Researcher: The target is an MBL fold hydrolase: MARELADRVWQLELSAASAYLVEDRDLLLFDAGTPRAADRIVDEIGETGHDVGDVDRVLVTHYDLDHVGGLAGLTPELDAPVYMREPDASHLTGTEKPGLLGVKGFVQRVTRPLLSVPDLEVRRVVDGEEVGSFTAYHTPGHTRGHMAFVSDERDVAVLGDLVRENSGRLRPSPWYLSHDTNAVRESVHTLATRAPTVAVAAPGHGSPLTERVSLPSSPSL

The starting minibinder is: LYEILELFQEFYKKNSSQMSPKQKKKFPKFMKKLIKFLKKNDDLENFDFDEFMDLIFEFREIFKD

Predicted complex (target, then binder):
């Protein structure tokens, strides 16, 4: 069920993760759930009054089964470029395999047989690059190419798995879910310094926060 | 789907010397659940991605602390 978080900003509620739809200067889809999520994304975009074919650009926070899985199934109705950072972009296109290093790398490799390469153009983005009103921030740690997307104009931060929401709080993704926990903590701090506060903080997992928030500093935990 | 099982078996073989006694106790229990799941979900058209993601989360939890 699509949930309006603010004017022209929707959460697409999926079972494993969330995707987000933003009516920016054009129509932006953020992430795409698991492979089974494709039909649900179609239905939920329809609830907003849009069609999947109206999506102009797809912004992907990172390569994981529950964030890129639906992209292949959204084609051919979806015909929009995907914006993503290396090496995650090359993992999505299949030109490189995720490494087996650590628990995270292993998980990416075991989930890889469940993914199809989407028939979409994949454009590489870099830290500080603008896509519409959104600025892409390289926020490595969960994956090496993880990006957060922040728009001052839309008053929204799409955070992927840099953080997770639990009980009304955003916390850095835990070590056993991430490639490099120290990098996650550093990325949270750096993003909080570089990016404006926003009305909507949209994580990949848990409930979005819709009261003006700043990103948490690294907790002493 | 046999590829998934083989990858988990190779993971244990490669990393077991670095696992704690607690992790070594949890891993076989996880493997029993994984094998049961893969037998039930041998067809990608009826594959329960939600249950699989729960298993992946459980796997990751073995290595918590």
């Amino acid at each position: 069920m699509a949930r309006e978080l603010a004017d022209r900003v929707w959460q697409l509620e999926l079972s494993a993760a969330s995707a987000y739809l933003v009516e920016d200067r054009d129509l932006l889809l953020f992430d795409a759930g698991t492979p089974r999520a494709a039909d649900r994304i179609v239905d939920e975009i329809g609830e907003t009054g849009h069609d999947v074919g109206d999506v102009d650009r797809v912004l992907v926070t990172h390569y994981d089964l529950d964030h890129v899985g639906g992209l292949a199934g959204l084609t051919p109705e979806l015909d929009a470029p995907v914006y993503m950072r290396e090496p995650d972009a090359s993992h999505l296109t299949g030109t490189e395999k995720p490494g087996l290093l650590g628990v995270k790398g292993f998980v990416q490799r075991v989930t890889r047989p469940l993914l199809s390469v989407p028939d979409l153009e994949v454009r590489r983005v870099v830290d500080g690059e603008e896509v519409g009103s959104f600025t892409a921030y390289h926020t490595p740690g969960h994956t090496r190419g993880h990006m957060a997307f922040v728009s001052d104009e839309r008053d929204v931060a799409v955070l992927g798995d840099l953080v997770r929401e639990n009980s009304g709080r955003l916390r850095p993704s835990p070590w056993y879910l991430s490639h490099d926990t120290n990098a996650v903590r550093e990325s949270v701090h750096t993003l909080a310094t570089r990016a404006p506060t926003v009305a909507v903080a949209a994580p990949g997992h848990g409930s979005p926060l819709t009261e003006r928030v700043s990103l948490p500093s690294s907790p002493s935990l | 789907l046999y590829e998934i099982l083989e990858l988990f078996q190779e993971f244990y073989k490669k990393n077991s010397s670095q696992m704690s006694p607690k992790q070594k106790k949890k891993f076989p229990k996880f493997m029993k659940k994984l094998i049961k799941f893969l037998k039930k979900n041998d067809d990608l058209e009826n594959f329960d991605f939600d249950e699989f993601m729960d298993l992946i989360f459980e796997f990751r939890e073995i290595f918590k602390d």

Modeller: All structures and binding outcomes here are computed predictions, not measurements.

Researcher: The first candidate puts glutamate in place of Arg60, in the binder's third helix. The arginine touches the target's Val103, Val107, Tyr176 and Leu177, and lies near its Lys104. Could this boost predicted affinity?

Modeller: Yes, it likely does. Glu60 keeps only the Val107 and Leu177 contacts, so the gain probably comes from removing a positive charge beside Lys104. This becomes the parent sequence.

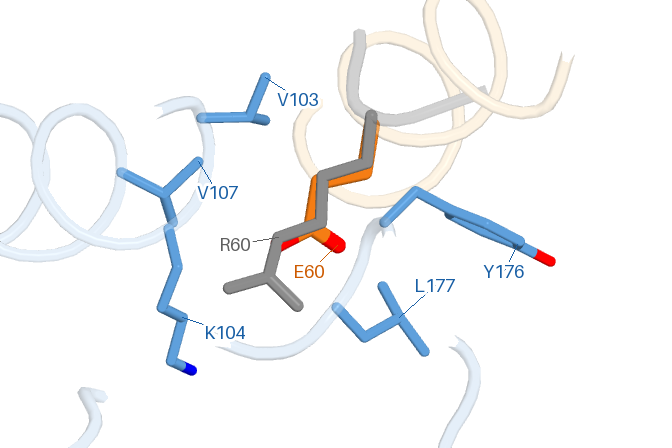
Glutamate (orange) in place of binder Arg60 (gray), with target Val103, Lys104, Val107, Tyr176 and Leu177 in blue. In every panel, a dashed line is a polar contact in that particular model; only those that persist from model to model count as bonds in the text.

Researcher: Binder Leu7, in the first helix, rests against target Phe106 and Val110. Claim: glutamate in its place improves on the parent sequence. Agree or disagree?

Modeller: Disagree; predicted binding is about equal. Glu7 touches both residues, perhaps through the hydrocarbon part of its side chain. Leu7 stays.

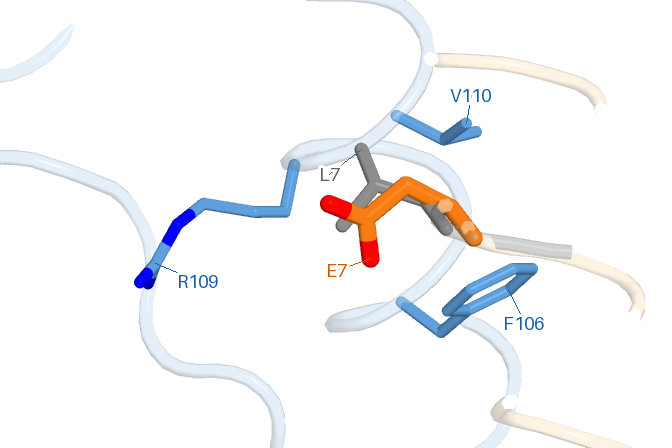
Glutamate in place of binder Leu7, with target Phe106, Arg109 and Val110.

Researcher: True or false: phenylalanine in place of Glu61, a third-helix residue that grazes target Tyr176, would favor binding.

Modeller: False; modelled binding is essentially unaffected. The ring settles against Tyr176, but that contact brings no evident benefit, so Glu61 stays.

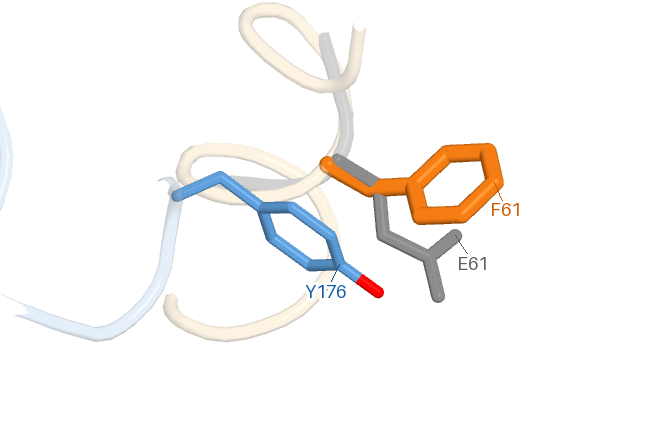
Phenylalanine in place of binder Glu61, with target Tyr176.

Researcher: Lys64, in the binder's tail, touches target Tyr176 and makes a backbone hydrogen bond to Trp175. Tell me whether leucine in its place affects binding.

Modeller: It seems to: predicted binding weakens. Leucine touches both aromatic residues, but the hydrogen bond disappears, which may outweigh the added packing. The swap is dropped.

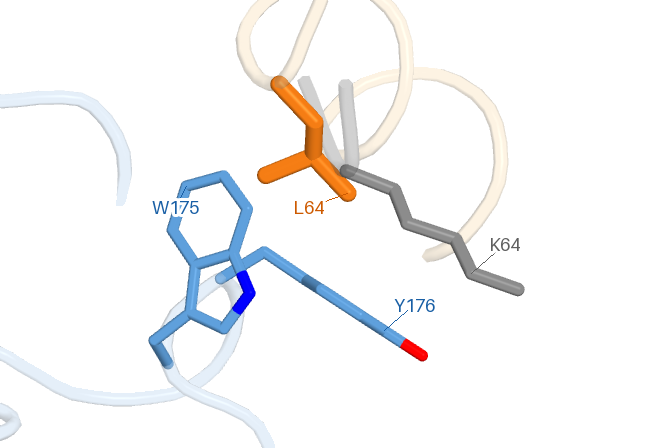
Leucine in place of binder Lys64, with target Trp175 and Tyr176.

Researcher: Would one anticipate poorer binding with proline in place of the binder's Glu60, which contacts target Val107 and Leu177?

Modeller: Yes, weaker binding is anticipated. Pro60 meets target Val103 and Tyr176 instead, while binder Ile56 loses target Thr111 and binder Phe59 loses Val107. Proline lacks the backbone hydrogen that helices rely on, so it probably distorts this stretch. Glu60 stays.

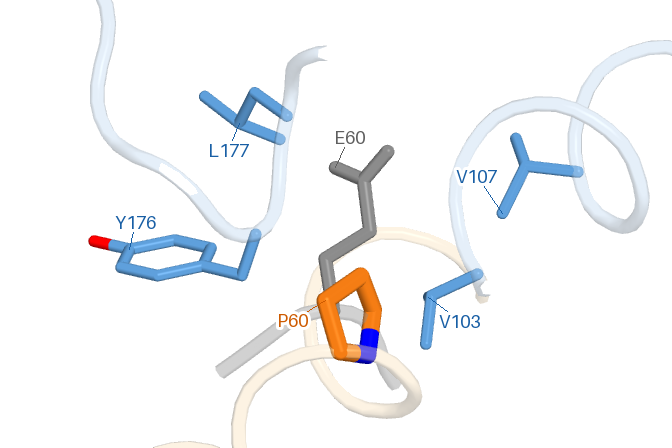
Proline in place of binder Glu60, with target Val103, Val107, Tyr176 and Leu177.

Researcher: Ile4, in the first helix, leans on target Val110. Indicate whether alanine in its place raises, lowers or preserves binding.

Modeller: It lowers predicted binding. No reliable bound arrangement emerges, so contacts cannot explain the loss. The larger side chain may support the interface or the binder's own fold, and it is kept.

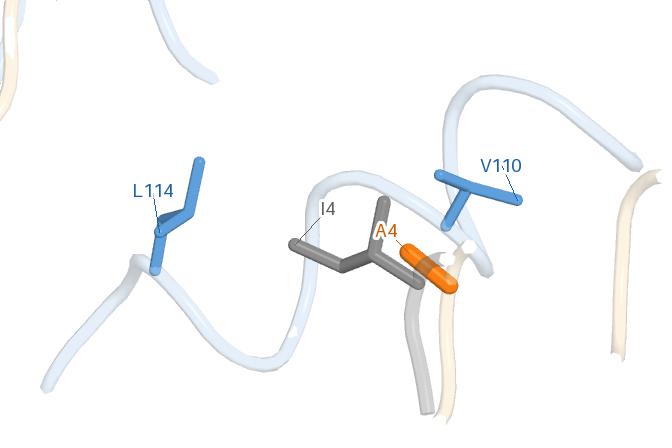
Alanine in place of binder Ile4, with target Val110 and Leu114.

Researcher: Back to binder Lys64, with its hydrogen bond to target Trp175 and contact with Tyr176. Could proline in its place boost binding?

Modeller: No, it is expected to reduce binding. Proline lies against Trp175 but loses both original interactions. As with leucine, the missing hydrogen bond is a plausible cause. The parent sequence stands.

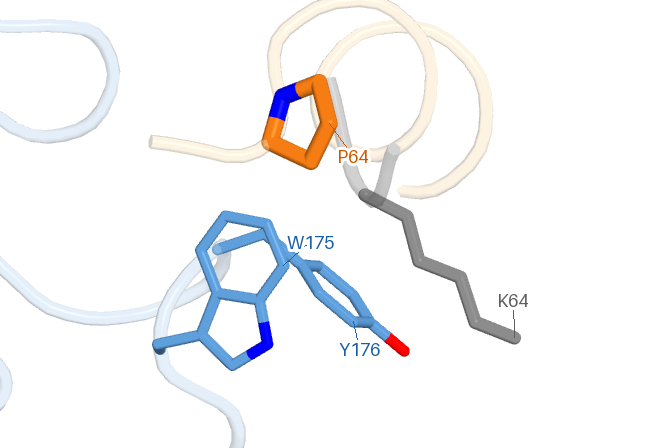
Proline in place of binder Lys64, with target Trp175 and Tyr176.

Researcher: Claim: serine in place of that same Lys64 makes a better binder. Agree or disagree?

Modeller: Disagree; the prediction is about level, so lysine stays. Serine preserves the Trp175 hydrogen bond and the Tyr176 contact, and binder Glu3 picks up target Pro113. Together, these candidates suggest that backbone geometry matters more at position 64 than charge.

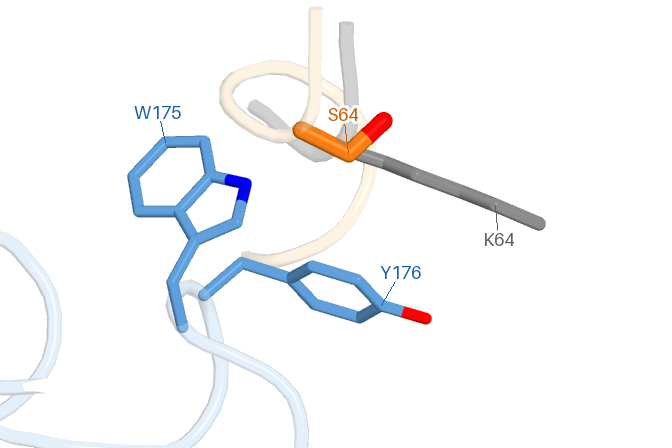
Serine in place of binder Lys64, with target Trp175 and Tyr176.

Researcher: Phe11, in the first helix, sits against target Phe106. True or false: tyrosine in its place would favor binding.

Modeller: False; computed binding hardly moves. Tyrosine keeps the aromatic contact with Phe106, and its hydroxyl apparently adds little. Phe11 is retained.

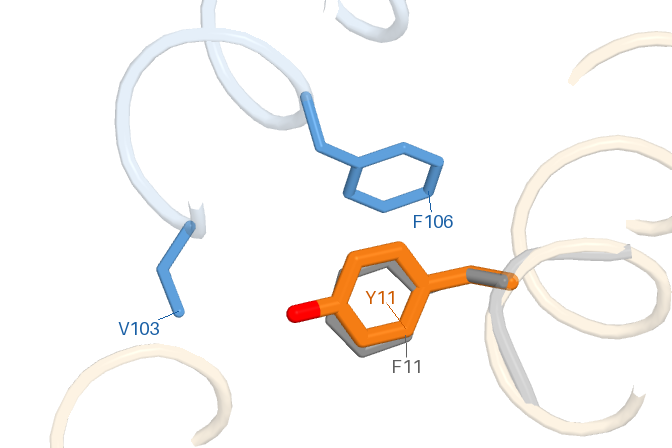
Tyrosine in place of binder Phe11, with target Val103 and Phe106.

Researcher: Tell me whether glutamate in place of Phe11, beside the same target Phe106, affects binding.

Modeller: It seems to: predicted binding weakens sharply, and the swap is discarded. There is no dependable model of this complex to inspect. Since tyrosine is tolerated, the likely problem is trading a ring for a charge in a hydrophobic setting.

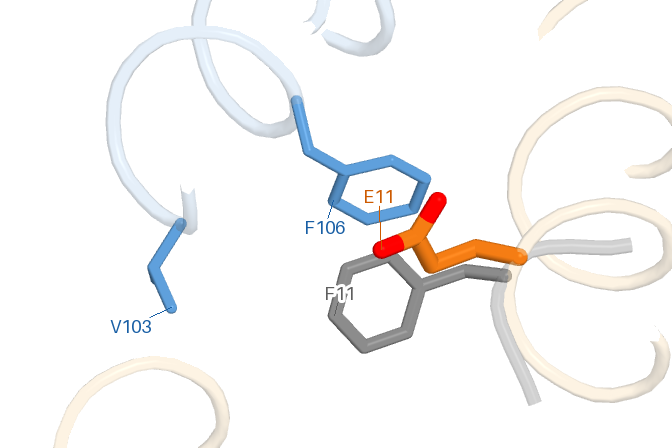
Glutamate in place of binder Phe11, with target Val103 and Phe106.

Researcher: Asp50, in the third helix, hydrogen-bonds to target Ser15. Would one anticipate poorer binding with glutamine in its place?

Modeller: Yes, weaker binding is predicted. Gln50 only brushes target Ser15 and Ala16, and binder Ile56 loses target Thr111. The longer, neutral side chain probably fits the hydrogen-bonding site less well. Asp50 stays.

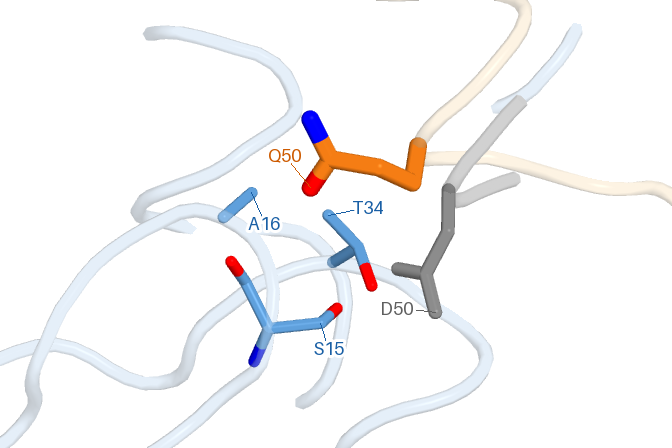
Glutamine in place of binder Asp50, with target Ser15, Ala16 and Thr34.

Researcher: Indicate whether methionine in place of binder Glu60, which touches target Val107 and Leu177, raises, lowers or preserves binding.

Modeller: It raises predicted binding. Met60 keeps both contacts and adds target Val103, Lys104 and Tyr176. Flexible and uncharged, it seems to recover arginine's reach across this largely hydrophobic patch without repelling Lys104. This candidate becomes the parent sequence.

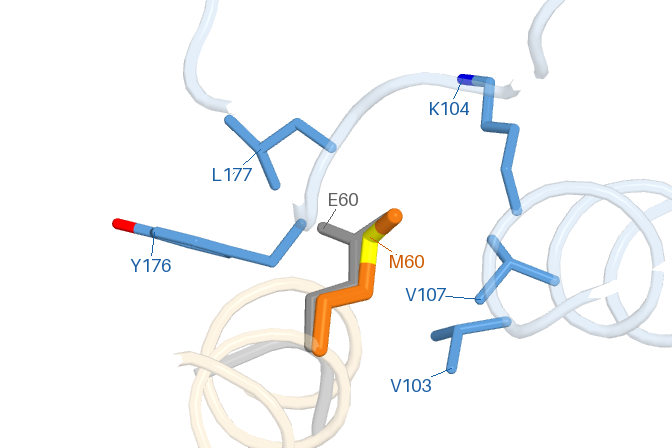
Methionine in place of binder Glu60, with target Val103, Lys104, Val107, Tyr176 and Leu177.

Researcher: With Met60 present, binder Glu61 rests on target Tyr176. Could phenylalanine in place of Glu61 boost binding in this setting?

Modeller: No, modelled binding stays level. Phe61 also touches Tyr176, while binder Phe57 and Lys64 gain packing against target Leu177 and Trp175, respectively. Those added contacts do not explain the flat result. Glu61 remains.

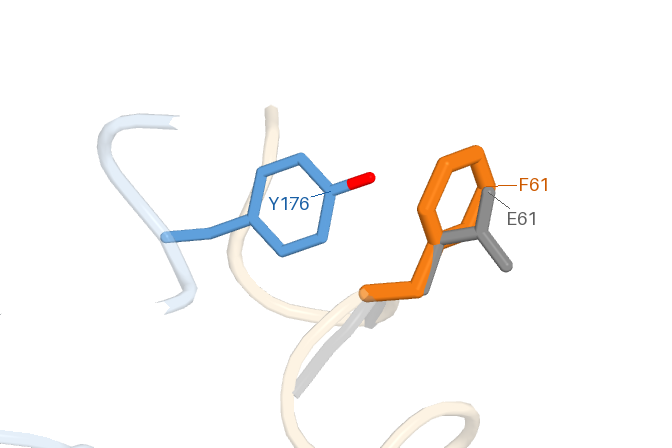
Phenylalanine in place of Glu61 in the Met60 binder, with target Tyr176.

Researcher: Glu3, in the first helix, has no consistent contact with the target. Claim: tryptophan in its place improves on the parent sequence. Agree or disagree?

Modeller: Agree; it is predicted to bind far better. Trp3 lies against target Pro113 and Leu114. Binder Glu10 also gains a salt bridge to target Arg109, though binder Ile4 loses target Val110. The large ring probably extends the hydrophobic interface and may shift how the helix sits. The swap joins the parent sequence.

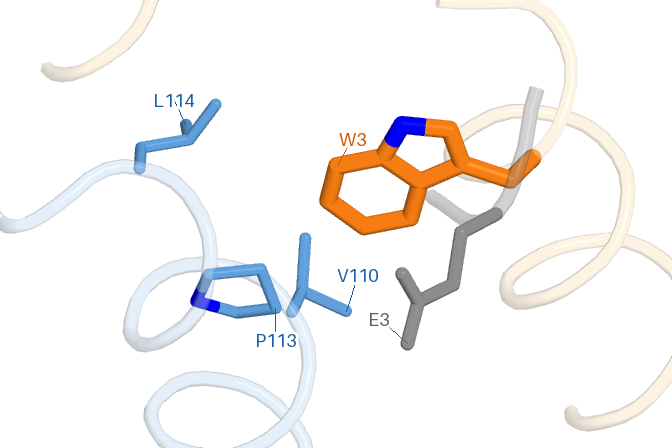
Tryptophan in place of binder Glu3, with target Val110, Pro113 and Leu114.

Researcher: Asp65, at the binder's tip, scarcely reaches target Trp175. True or false: asparagine in its place would favor binding.

Modeller: False; expected binding is about the same. Asn65 is just as peripheral, suggesting that charge matters little here. Binder Ile56 loses target Thr111 without evident cost. Asp65 stays.

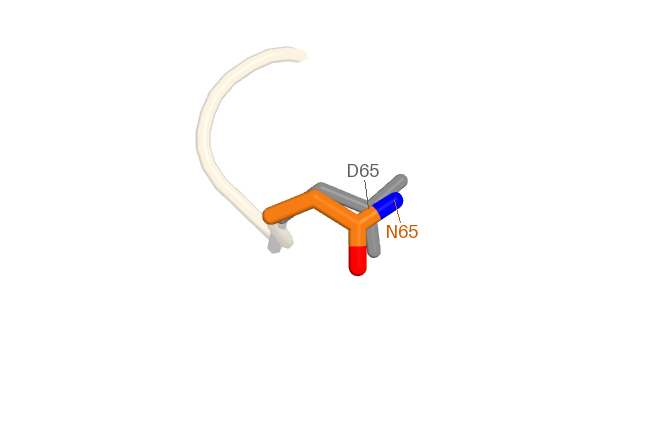
Asparagine in place of binder Asp65, with no target residue near enough to show.

Researcher: Which candidate is best overall?

Modeller: The one with tryptophan in place of Glu3 and methionine in place of Arg60. Its interface is confidently modelled, and it is predicted to bind far better than the start: LYWILELFQEFYKKNSSQMSPKQKKKFPKFMKKLIKFLKKNDDLENFDFDEFMDLIFEFMEIFKD

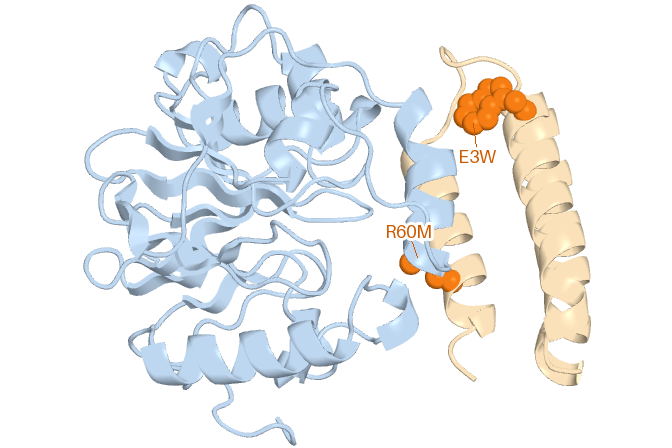
The final complex, with the target pale blue, the binder pale orange, and binder Trp3 and Met60 as orange spheres.

Researcher: What does this target want from a binder?

Modeller: The predictions favor broad hydrophobic coverage by two helices. On the first, they favor tryptophan at position 3 against target Pro113 and Leu114, isoleucine over alanine at 4, and an aromatic ring at 11 against target Phe106. On the third, they favor aspartate at 50 for target Ser15, and a long, uncharged side chain such as methionine at 60, beside target Lys104.

Binder Phe8, Phe49, Phe52, Met53, Ile56, Phe59 and Phe63 supply further modelled packing, although no swap tests them. In the tail, lysine or serine at 64 preserves the backbone hydrogen bond to target Trp175.

The predictions disfavor arginine or proline at 60, leucine or proline at 64, glutamine at 50 and especially glutamate at 11. The swaps at 7, 61 and 65 make little difference, and phenylalanine at 61 shows that extra contact alone need not improve predicted binding.